User: The target is a bacterial BrnT family toxin: MRVDELIWDDWNEQHIAEHNVTPDEVEEACQTKPIQARRTRDDKYAVFGTTDSGRYLTVILSSRGRNSYYVVTARDMDVRERATYRKAGK

The starting antibody Fv, numbered sequentially along each chain: VH: QVQLQQSGAELVKPGASVKLSCTPSGFTSTSPLLQWVKQRPEQGLEWIGRIYRVYGSIKYDPKFQGKATITADTSSNTAYLQLSSLTSEDTAVYYCASLVFSFEELKEKSYWGQGTTVTVSS VL: DIEMTQSPSSLGVSVGEKVTMSCKSSQNLYHDDFEIEVLAWYQQKPGQSPKLLIYWASKRASGVPDRFTGTGSGTDFTLTISSVKAEDLAVYYCQQHSGNHVTFGAGTKLELK

In silico complex, binder last:
Amino acid sequence: MRVDELIWDDWNEQHIAEHNVTPDEVEEACQTKPIQARRTRDDKYAVFGTTDSGRYLTVILSSRGRNSYYVVTARDMDVRERATYRKAGK
Amino acid sequence: QVQLQQSGAELVKPGASVKLSCTPSGFTSTSPLLQWVKQRPEQGLEWIGRIYRVYGSIKYDPKFQGKATITADTSSNTAYLQLSSLTSEDTAVYYCASLVFSFEELKEKSYWGQGTTVTVSS
Amino acid sequence: DIEMTQSPSSLGVSVGEKVTMSCKSSQNLYHDDFEIEVLAWYQQKPGQSPKLLIYWASKRASGVPDRFTGTGSGTDFTLTISSVKAEDLAVYYCQQHSGNHVTFGAGTKLELK
């Protein structure tokens, strides 16, 4: 999976703010290499990444084609997600 | 109780500038979206722009580029609208408004200040 | 650059009458990712600030009587008042919020005959 662009508007910016997440933190988490992602049952993508400050985020993306994605939501990883993420990063 | 308190009426001369304020209180969100709306006498609503204070993100309607400047004071939680080079076309009521929505709660709420009347008179 | 066209510009009505008013947008207002119509209706009574009536095309805001109904999708939207009361004398504005810009319609003024 390759993320070339994240698309922002007032709707998704305010939505992630409910989880105390900023657009910059989402951008950072989605640039973490190698990208850890899985497809959700709604044909969206869950991206797991780390911010520059060390925060572990789960980011839900919806494809807009050409590796551009709308940010549907973002939050801190739960315990299971973090454990899986750390194992895969080895 | 959620409120948006706006500054008092302004009587100003053509060519001057004016700076209006809007102070939110009672919001549970740390960074409400604050919008500015113009209404000329007996006319409709015109969106000027909005600010997300915590992000420092500002957007303007193109018609107000160069006329309006939106700023905020992070310490006082107050947003400002500055209008420059005033003309009679700027005589209006100026509202601040906050749109708060949640997709988890499936709700949207809208809060409006009382409005500030600006009168540009020679 | 979304234009909002409201019609009619004014309506004369009697108390108890059913009324409808139209709002058309130059662009589709469906937000695919949140599955909502980004269209709202506002009521403004003389000398007062605007008040949110309907959001996401069809959801009533808190405290709004059920005689107010929003319908429509895409580019065509309608506000209906099933039985007008004297307190409903106001200007009604539709508003789009595409996520990067906000546009109000010119308004529909509701007057008693």

Reply: All structures and binding changes discussed here come from computational prediction, not from lab measurement.

User: Does the variant with VH S102->F, VH F103->P and VL F34->Y bind more tightly than the starting design?

Reply: No, it is predicted to bind less tightly. In CDR-H3, VH S102 hydrogen-bonds to target E18, which a phenylalanine side chain cannot do. Proline at VH 103 keeps the contact with target H15 but loses W11. In CDR-L1, VL Y34 gains hydrogen bonds to target H15 and the V72 backbone, apparently too little to compensate. The starting design remains the current lead.

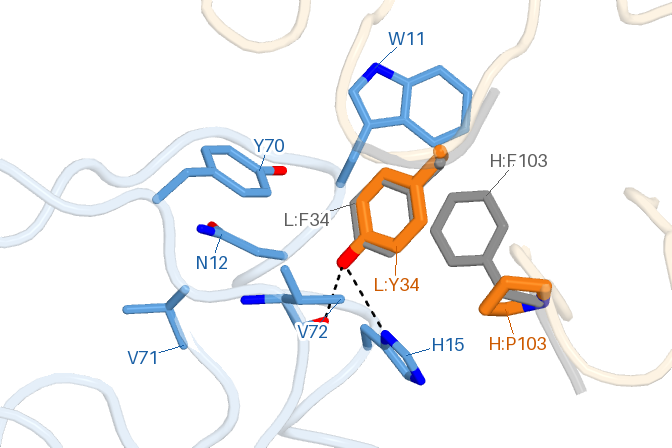
VL F34->Y and VH F103->P near target W11, H15, Y70 and V72, with old side chains gray, new ones orange and target residues blue. Dashes in these pictures mark polar contacts in a single prediction; the discussion ignores those that don't recur across predictions.

User: Assess whether VH F103->W with VL I36->A damages binding.

Reply: It does; predicted binding suffers badly. VH F103 and VL I36, in CDR-L1, both rest against W11 on the target's helix. The larger tryptophan touches only target H15, while alanine is too short to maintain any contact. VL H31 also slips off W11. VH L99 picks it up, but the thinner cover around this large aromatic ring probably explains the fall.

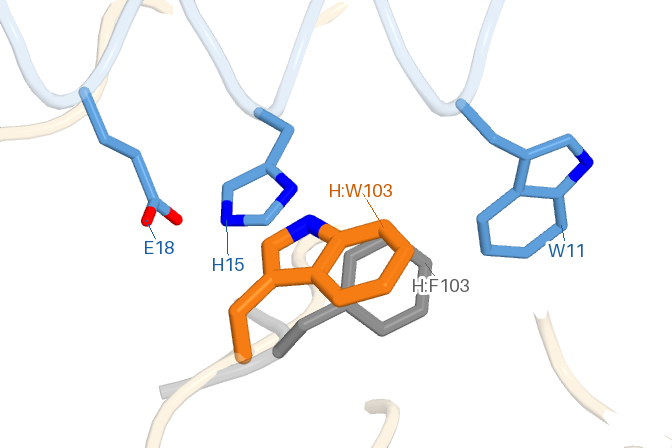
VH F103->W beside target W11, H15 and E18.

User: Do VH S57->K, VL H97->R and VL S98->Y represent an improvement?

Reply: No, a large regression is predicted. VL H97, in CDR-L3, lies against target D10 and W11, hydrogen-bonding to D10 and, through its backbone, to W11. Arginine still touches W11, but bonds to target Q14 instead. VL G99 loses its backbone bond to D10 too, suggesting the loop shifts. The two serines only graze the target, and their replacements make no lasting contact.

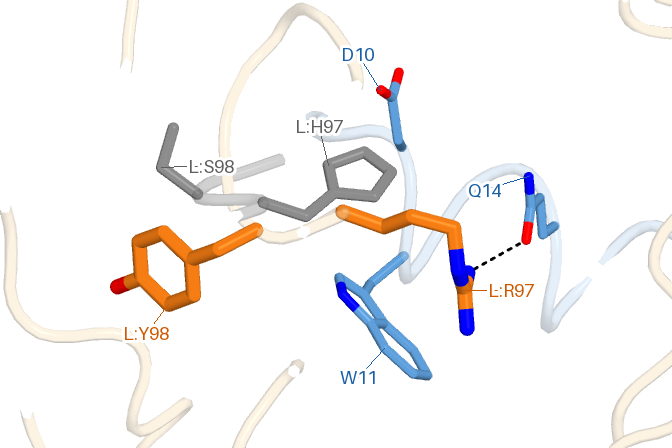
VL H97->R and VL S98->Y with target D10, W11 and Q14.

User: Real talk, are VL V38->L and VL H97->L bad news for binding?

Reply: Yes, modelled binding drops sharply. Both leucines still contact target W11, but VL L97 has no polar side chain to bond with target D10, and the backbone bond from VL G99 disappears again. This hints that histidine helps seat CDR-L3 on D10, although the larger residue at VL 38, in CDR-L1, could share the blame.

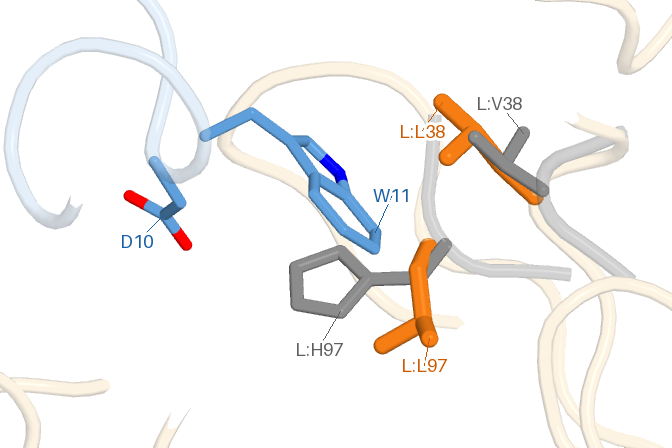
VL H97->L and VL V38->L next to target D10 and W11.

User: If we introduce VH S102->H and VL H31->N, should we expect the binder to improve?

Reply: No, expect a decline. VL H31, in CDR-L1, hydrogen-bonds to target D9 and Y70 while its ring lies against W11 and Y70. The smaller asparagine merely brushes W11. Histidine at VH 102 also gives up serine's bond to target E18. New backbone bonds from CDR-H3 to target Q14 and E18 do not seem to cover these losses.

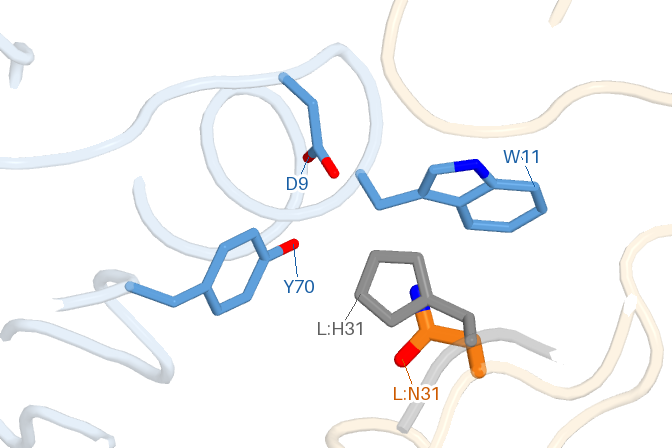
VL H31->N among target D9, W11 and Y70.

User: Thinking about VL H31->N together with VL G99->N. Worth it?

Reply: Probably not; binding is predicted to fall steeply. VL N31 again loses histidine's hydrogen bonds. VL G99 bonds backbone to backbone with target D10, and asparagine there comes away from the target, even as neighboring VL N100 engages target D9 and D10. Glycine may allow a close approach or loop shape that a side chain hinders.

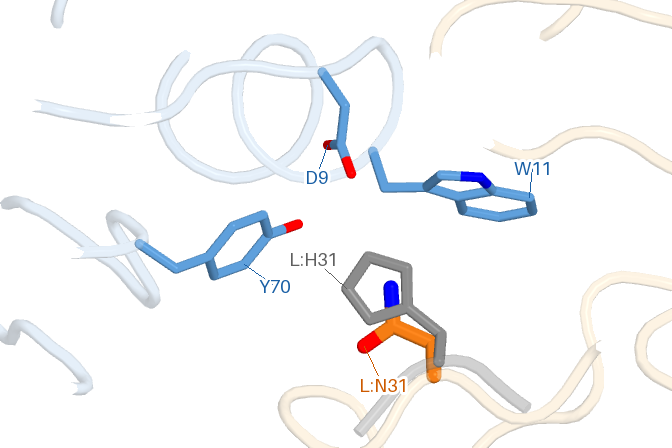
VL H31->N shown with target D9, W11 and Y70.

User: Does the variant with VH Y52->S, VL H31->I and VL V38->F bind more tightly than the current lead?

Reply: No, less tightly, by prediction. VH Y52, in CDR-H2, covers target E13 and Q14 and hydrogen-bonds to Q14 and the D10 backbone; serine reaches none of them. VL I31 touches target Y70 but cannot form histidine's bonds. VL F38 keeps the contact with target W11, while VL H97 loses its bond to D10. Removing two well-connected rings is a plausible cause.

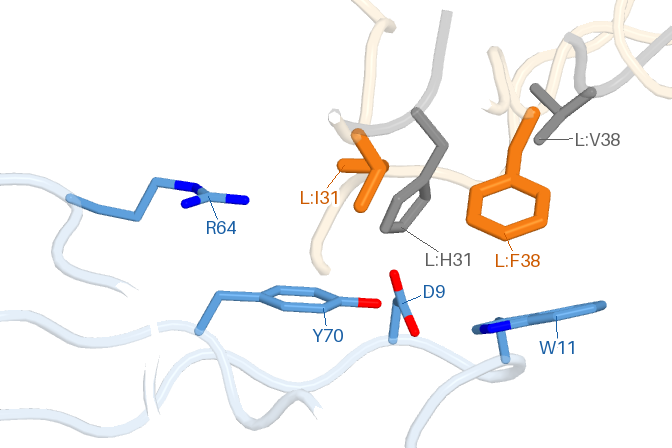
VL H31->I and VL V38->F with target D9, W11, R64 and Y70.

User: Assess whether VH L33->W with VL I36->H damages binding.

Reply: It does; computed binding weakens. In CDR-H1, tryptophan keeps leucine's contact with target D10 and adds Q14, though VH F101 stops resting against Q14. The more polar VL H36 loses isoleucine's contact with target W11. VL H31 leaves W11 too, and VL D33 loses its bond to target S62, so a loosened CDR-L1 may outweigh the gains in VH.

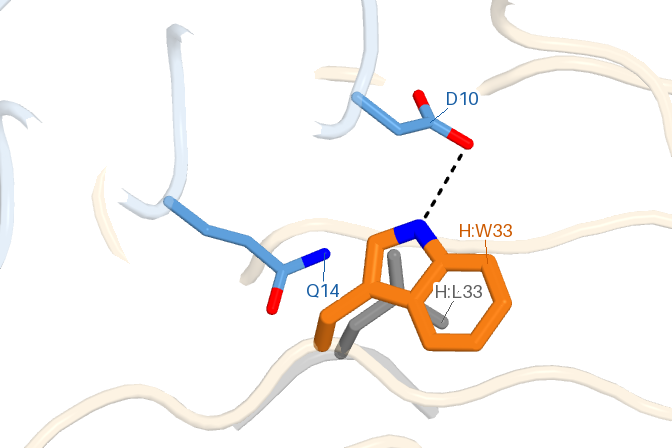
VH L33->W beside target D10 and Q14.

User: Do VH F101->T, VH E104->D and VL F34->M represent an improvement?

Reply: Yes, a predicted improvement, and this variant becomes the current lead. In CDR-H3, threonine keeps phenylalanine's contact with target W11 and hydrogen-bonds to Q14, previously bonded through the backbone. VH D104 retains the bond to target H19 and nestles against H19 and E18, despite sharing E18's charge. Flexible VL M34 keeps target H15 and Y70 while releasing W11 and N12.

VH Y52 and VH F103 also gain bonds to target E13 and E18, respectively. Smaller side chains may let the loops settle closer to the helix, but no single edit can be credited.

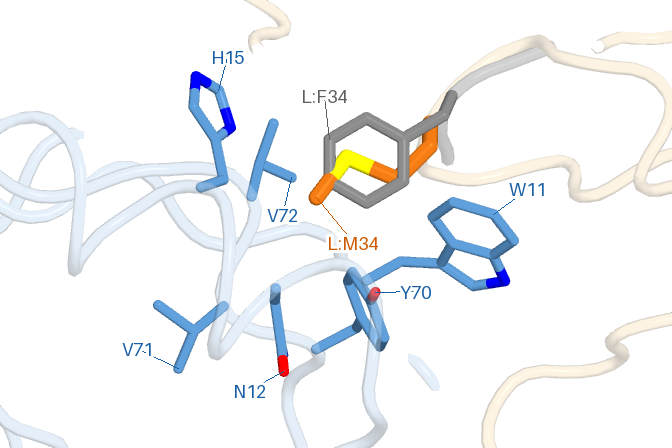
VL F34->M near target W11, N12, H15 and Y70.

User: Real talk, are VL I36->F, VL H97->Y and VL G99->D bad news?

Reply: Yes, predicted binding suffers greatly. The complex is too uncertain to read new contacts from. In the current lead, these positions all meet target D10 or W11. Two bulkier rings might crowd that site, and aspartate would put a negative charge near D10, but both ideas are conjecture.

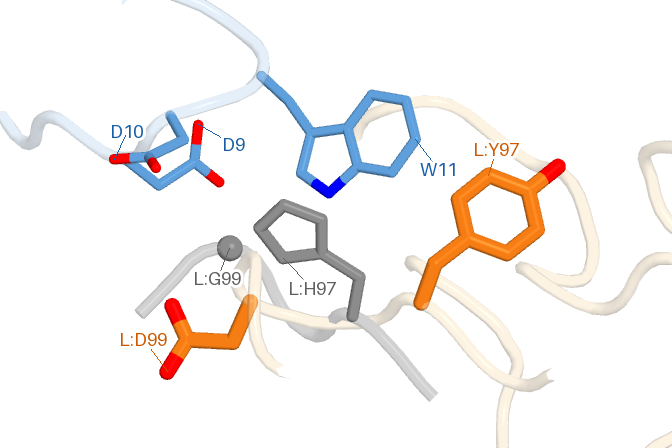
VL G99->D and VL H97->Y with target D9, D10 and W11.

User: If we introduce VH D104->E, VL D33->R and VL S98->T, should we expect an improvement?

Reply: No, expect a marked decline. VL D33, in CDR-L1, forms a salt bridge with R64 and a hydrogen bond with S62 on the target's strand. Arginine loses both and sets positive against positive, a likely penalty. VH E104 leaves target H19 for I60 and R75, and VH K59 loses its salt bridge to target D10, suggesting wider rearrangement. VL T98 stays peripheral.

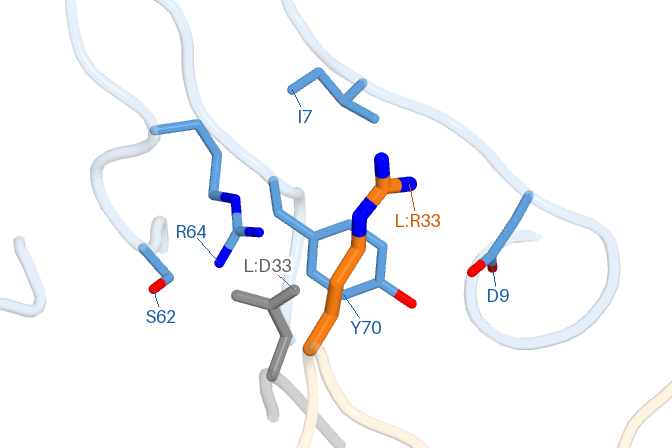
VL D33->R near target S62, R64 and Y70.

User: Thinking about VH Y55->A, VL V38->I and VL W56->M. Worth it?

Reply: Probably not; a large fall in binding is predicted. VH Y55, in CDR-H2, hydrogen-bonds to target E13 and leans on E13 and P23, all beyond alanine's reach. VL I38 still touches target W11, while methionine loses the faint W11 contact of VL W56, in CDR-L2. The tyrosine is the most visible loss, though the VL edits may matter too.

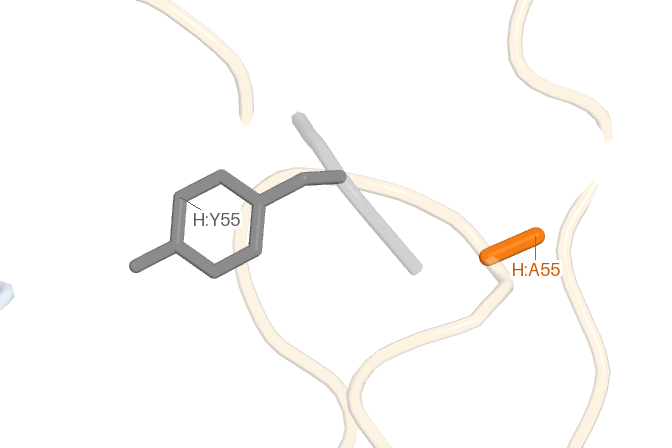
VH Y55->A, with the old binder laid onto the new pose and no target residue near enough to draw.

User: Does the variant with VH T101->N, VL D33->Y and VL M34->F bind more tightly than the current lead?

Reply: No, it is modelled to bind far less tightly. VH N101 only skims the target, losing threonine's bond to Q14. VL Y33 touches target K44, Y70 and V72 but forfeits the R64 salt bridge and the S62 bond. VL F34 regains its original contacts. Both replacements of VL D33 accompany large falls, which suggests its negative charge matters.

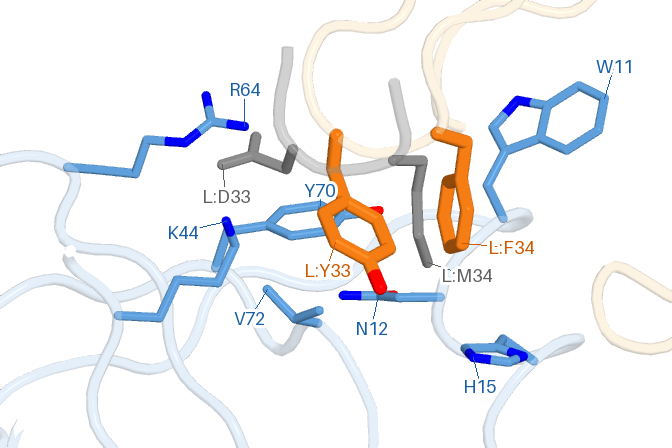
VL M34->F and VL D33->Y with target W11, H15, K44, R64 and Y70.

User: Assess whether VH L33->Q, VH F103->I and VL I36->F damage binding.

Reply: They do; predicted binding declines. VH Q33 trades leucine's contacts with target D10 and Q14 for a hydrogen bond to D10. VL F36 still meets target W11. VH I103 keeps target H15 and the backbone bond to E18 but loses W11, as proline and tryptophan do there. Phenylalanine seems best shaped to span W11 and H15.

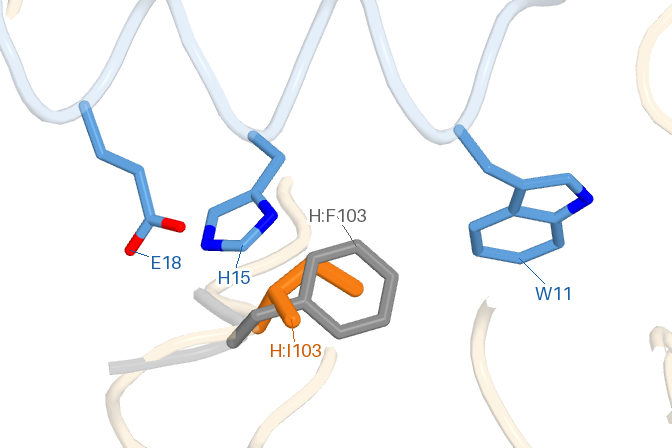
VH F103->I beside target W11, H15 and E18.

User: Do VH R50->Y, VH L99->P and VL N100->D represent an improvement?

Reply: No, the prediction is a severe regression. VH R50, in CDR-H2, forms a salt bridge with target D10; tyrosine offers a hydrogen bond but no countercharge. VH P99 loses leucine's contact with target W11 and may reshape CDR-H3. VL D100 brings another negative charge to the edge of D10. That acidic residue probably finds its new surroundings less favorable.

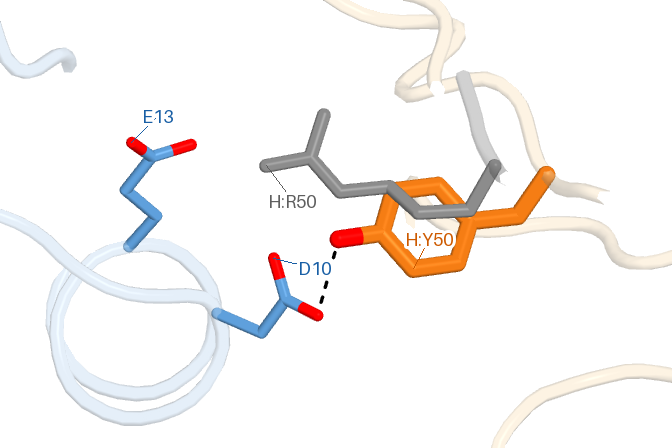
VH R50->Y with target D10 and E13.

User: Real talk, are VL S98->L and VL N100->S bad news for binding?

Reply: Yes, computed binding falls a long way. Both original CDR-L3 residues only brush the target. Leucine loses that touch, while serine gains hydrogen bonds to the side chain and backbone of target D10. Elsewhere, VH K59 loses its D10 salt bridge and VH Y55 its close fit against target E13. The contacts do not fully explain so large a drop.

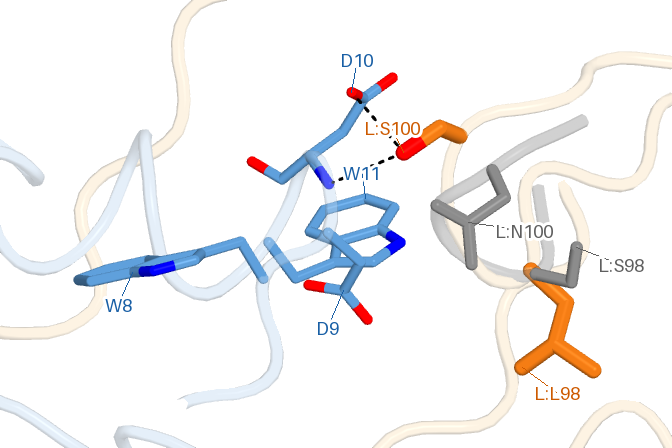
VL N100->S and VL S98->L near target W8, D9, D10 and W11.

User: If we introduce VH Y52->F and VL V38->T, should we expect the binder to improve?

Reply: Yes, improvement is expected, making this the current lead. VH F52 gives up tyrosine's hydrogen bonds, but its ring stays against target E13 and Q14 and now also meets D10. VL T38, similar in shape to valine, keeps the contact with target W11. Together with the serine variant, this suggests the ring at VH 52 matters more than the hydroxyl, though either edit could supply the gain.

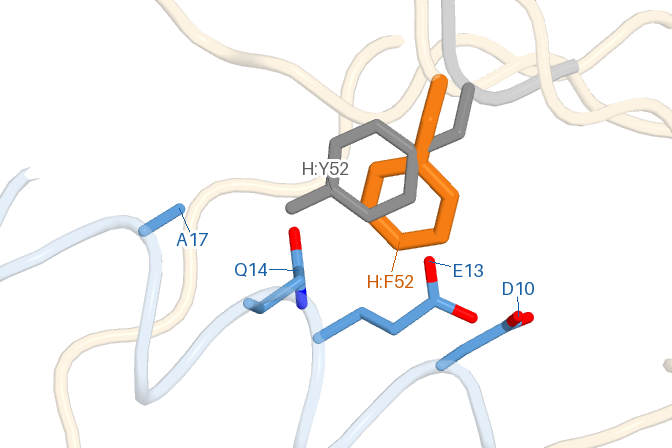
VH Y52->F against target D10, E13, Q14 and A17.

User: Which design comes out best overall, and what does this target want from a binder?

Reply: The best carries VH Y52->F, VH F101->T, VH E104->D, VL F34->M and VL V38->T. Its modelled interface is confident, and it is predicted to bind far better than the starting design.

Its sequence is: VH: QVQLQQSGAELVKPGASVKLSCTPSGFTSTSPLLQWVKQRPEQGLEWIGRIFRVYGSIKYDPKFQGKATITADTSSNTAYLQLSSLTSEDTAVYYCASLVTSFDELKEKSYWGQGTTVTVSS VL: DIEMTQSPSSLGVSVGEKVTMSCKSSQNLYHDDMEIETLAWYQQKPGQSPKLLIYWASKRASGVPDRFTGTGSGTDFTLTISSVKAEDLAVYYCQQHSGNHVTFGAGTKLELK

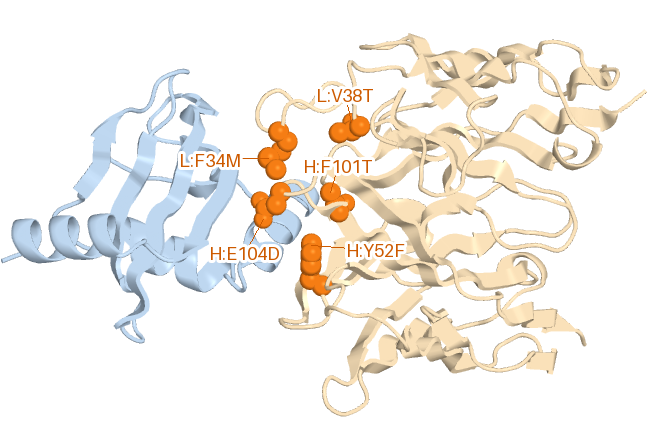
The whole final complex, with the target pale blue, the binder pale orange and side chains that differ from the start as orange spheres.

The predictions favor a close fit around target D10 and W11. For D10, that means positive VH R50, hydrogen-bonding VL H97 and glycine at VL 99. For W11, it means nonpolar cover from VH L99, VH F103, VL M34 and VL I36, with compact threonines at VH 101 and VL 38.

Along the target's helix, they favor aromatic rings at VH 52 and VH 55, and short polar side chains at VH 101, 102 and 104 to bond with Q14, E18 and H19. On the target's strands, they favor VL H31 against Y70 and acidic VL D33 facing R64.

Since the edits come in groups, these individual preferences are inferences. The predictions discourage removing the charges that pair with target D10 and R64, stripping cover from W11, shrinking the CDR-H2 rings and altering VL 97 to 100, even where a new hydrogen bond appears.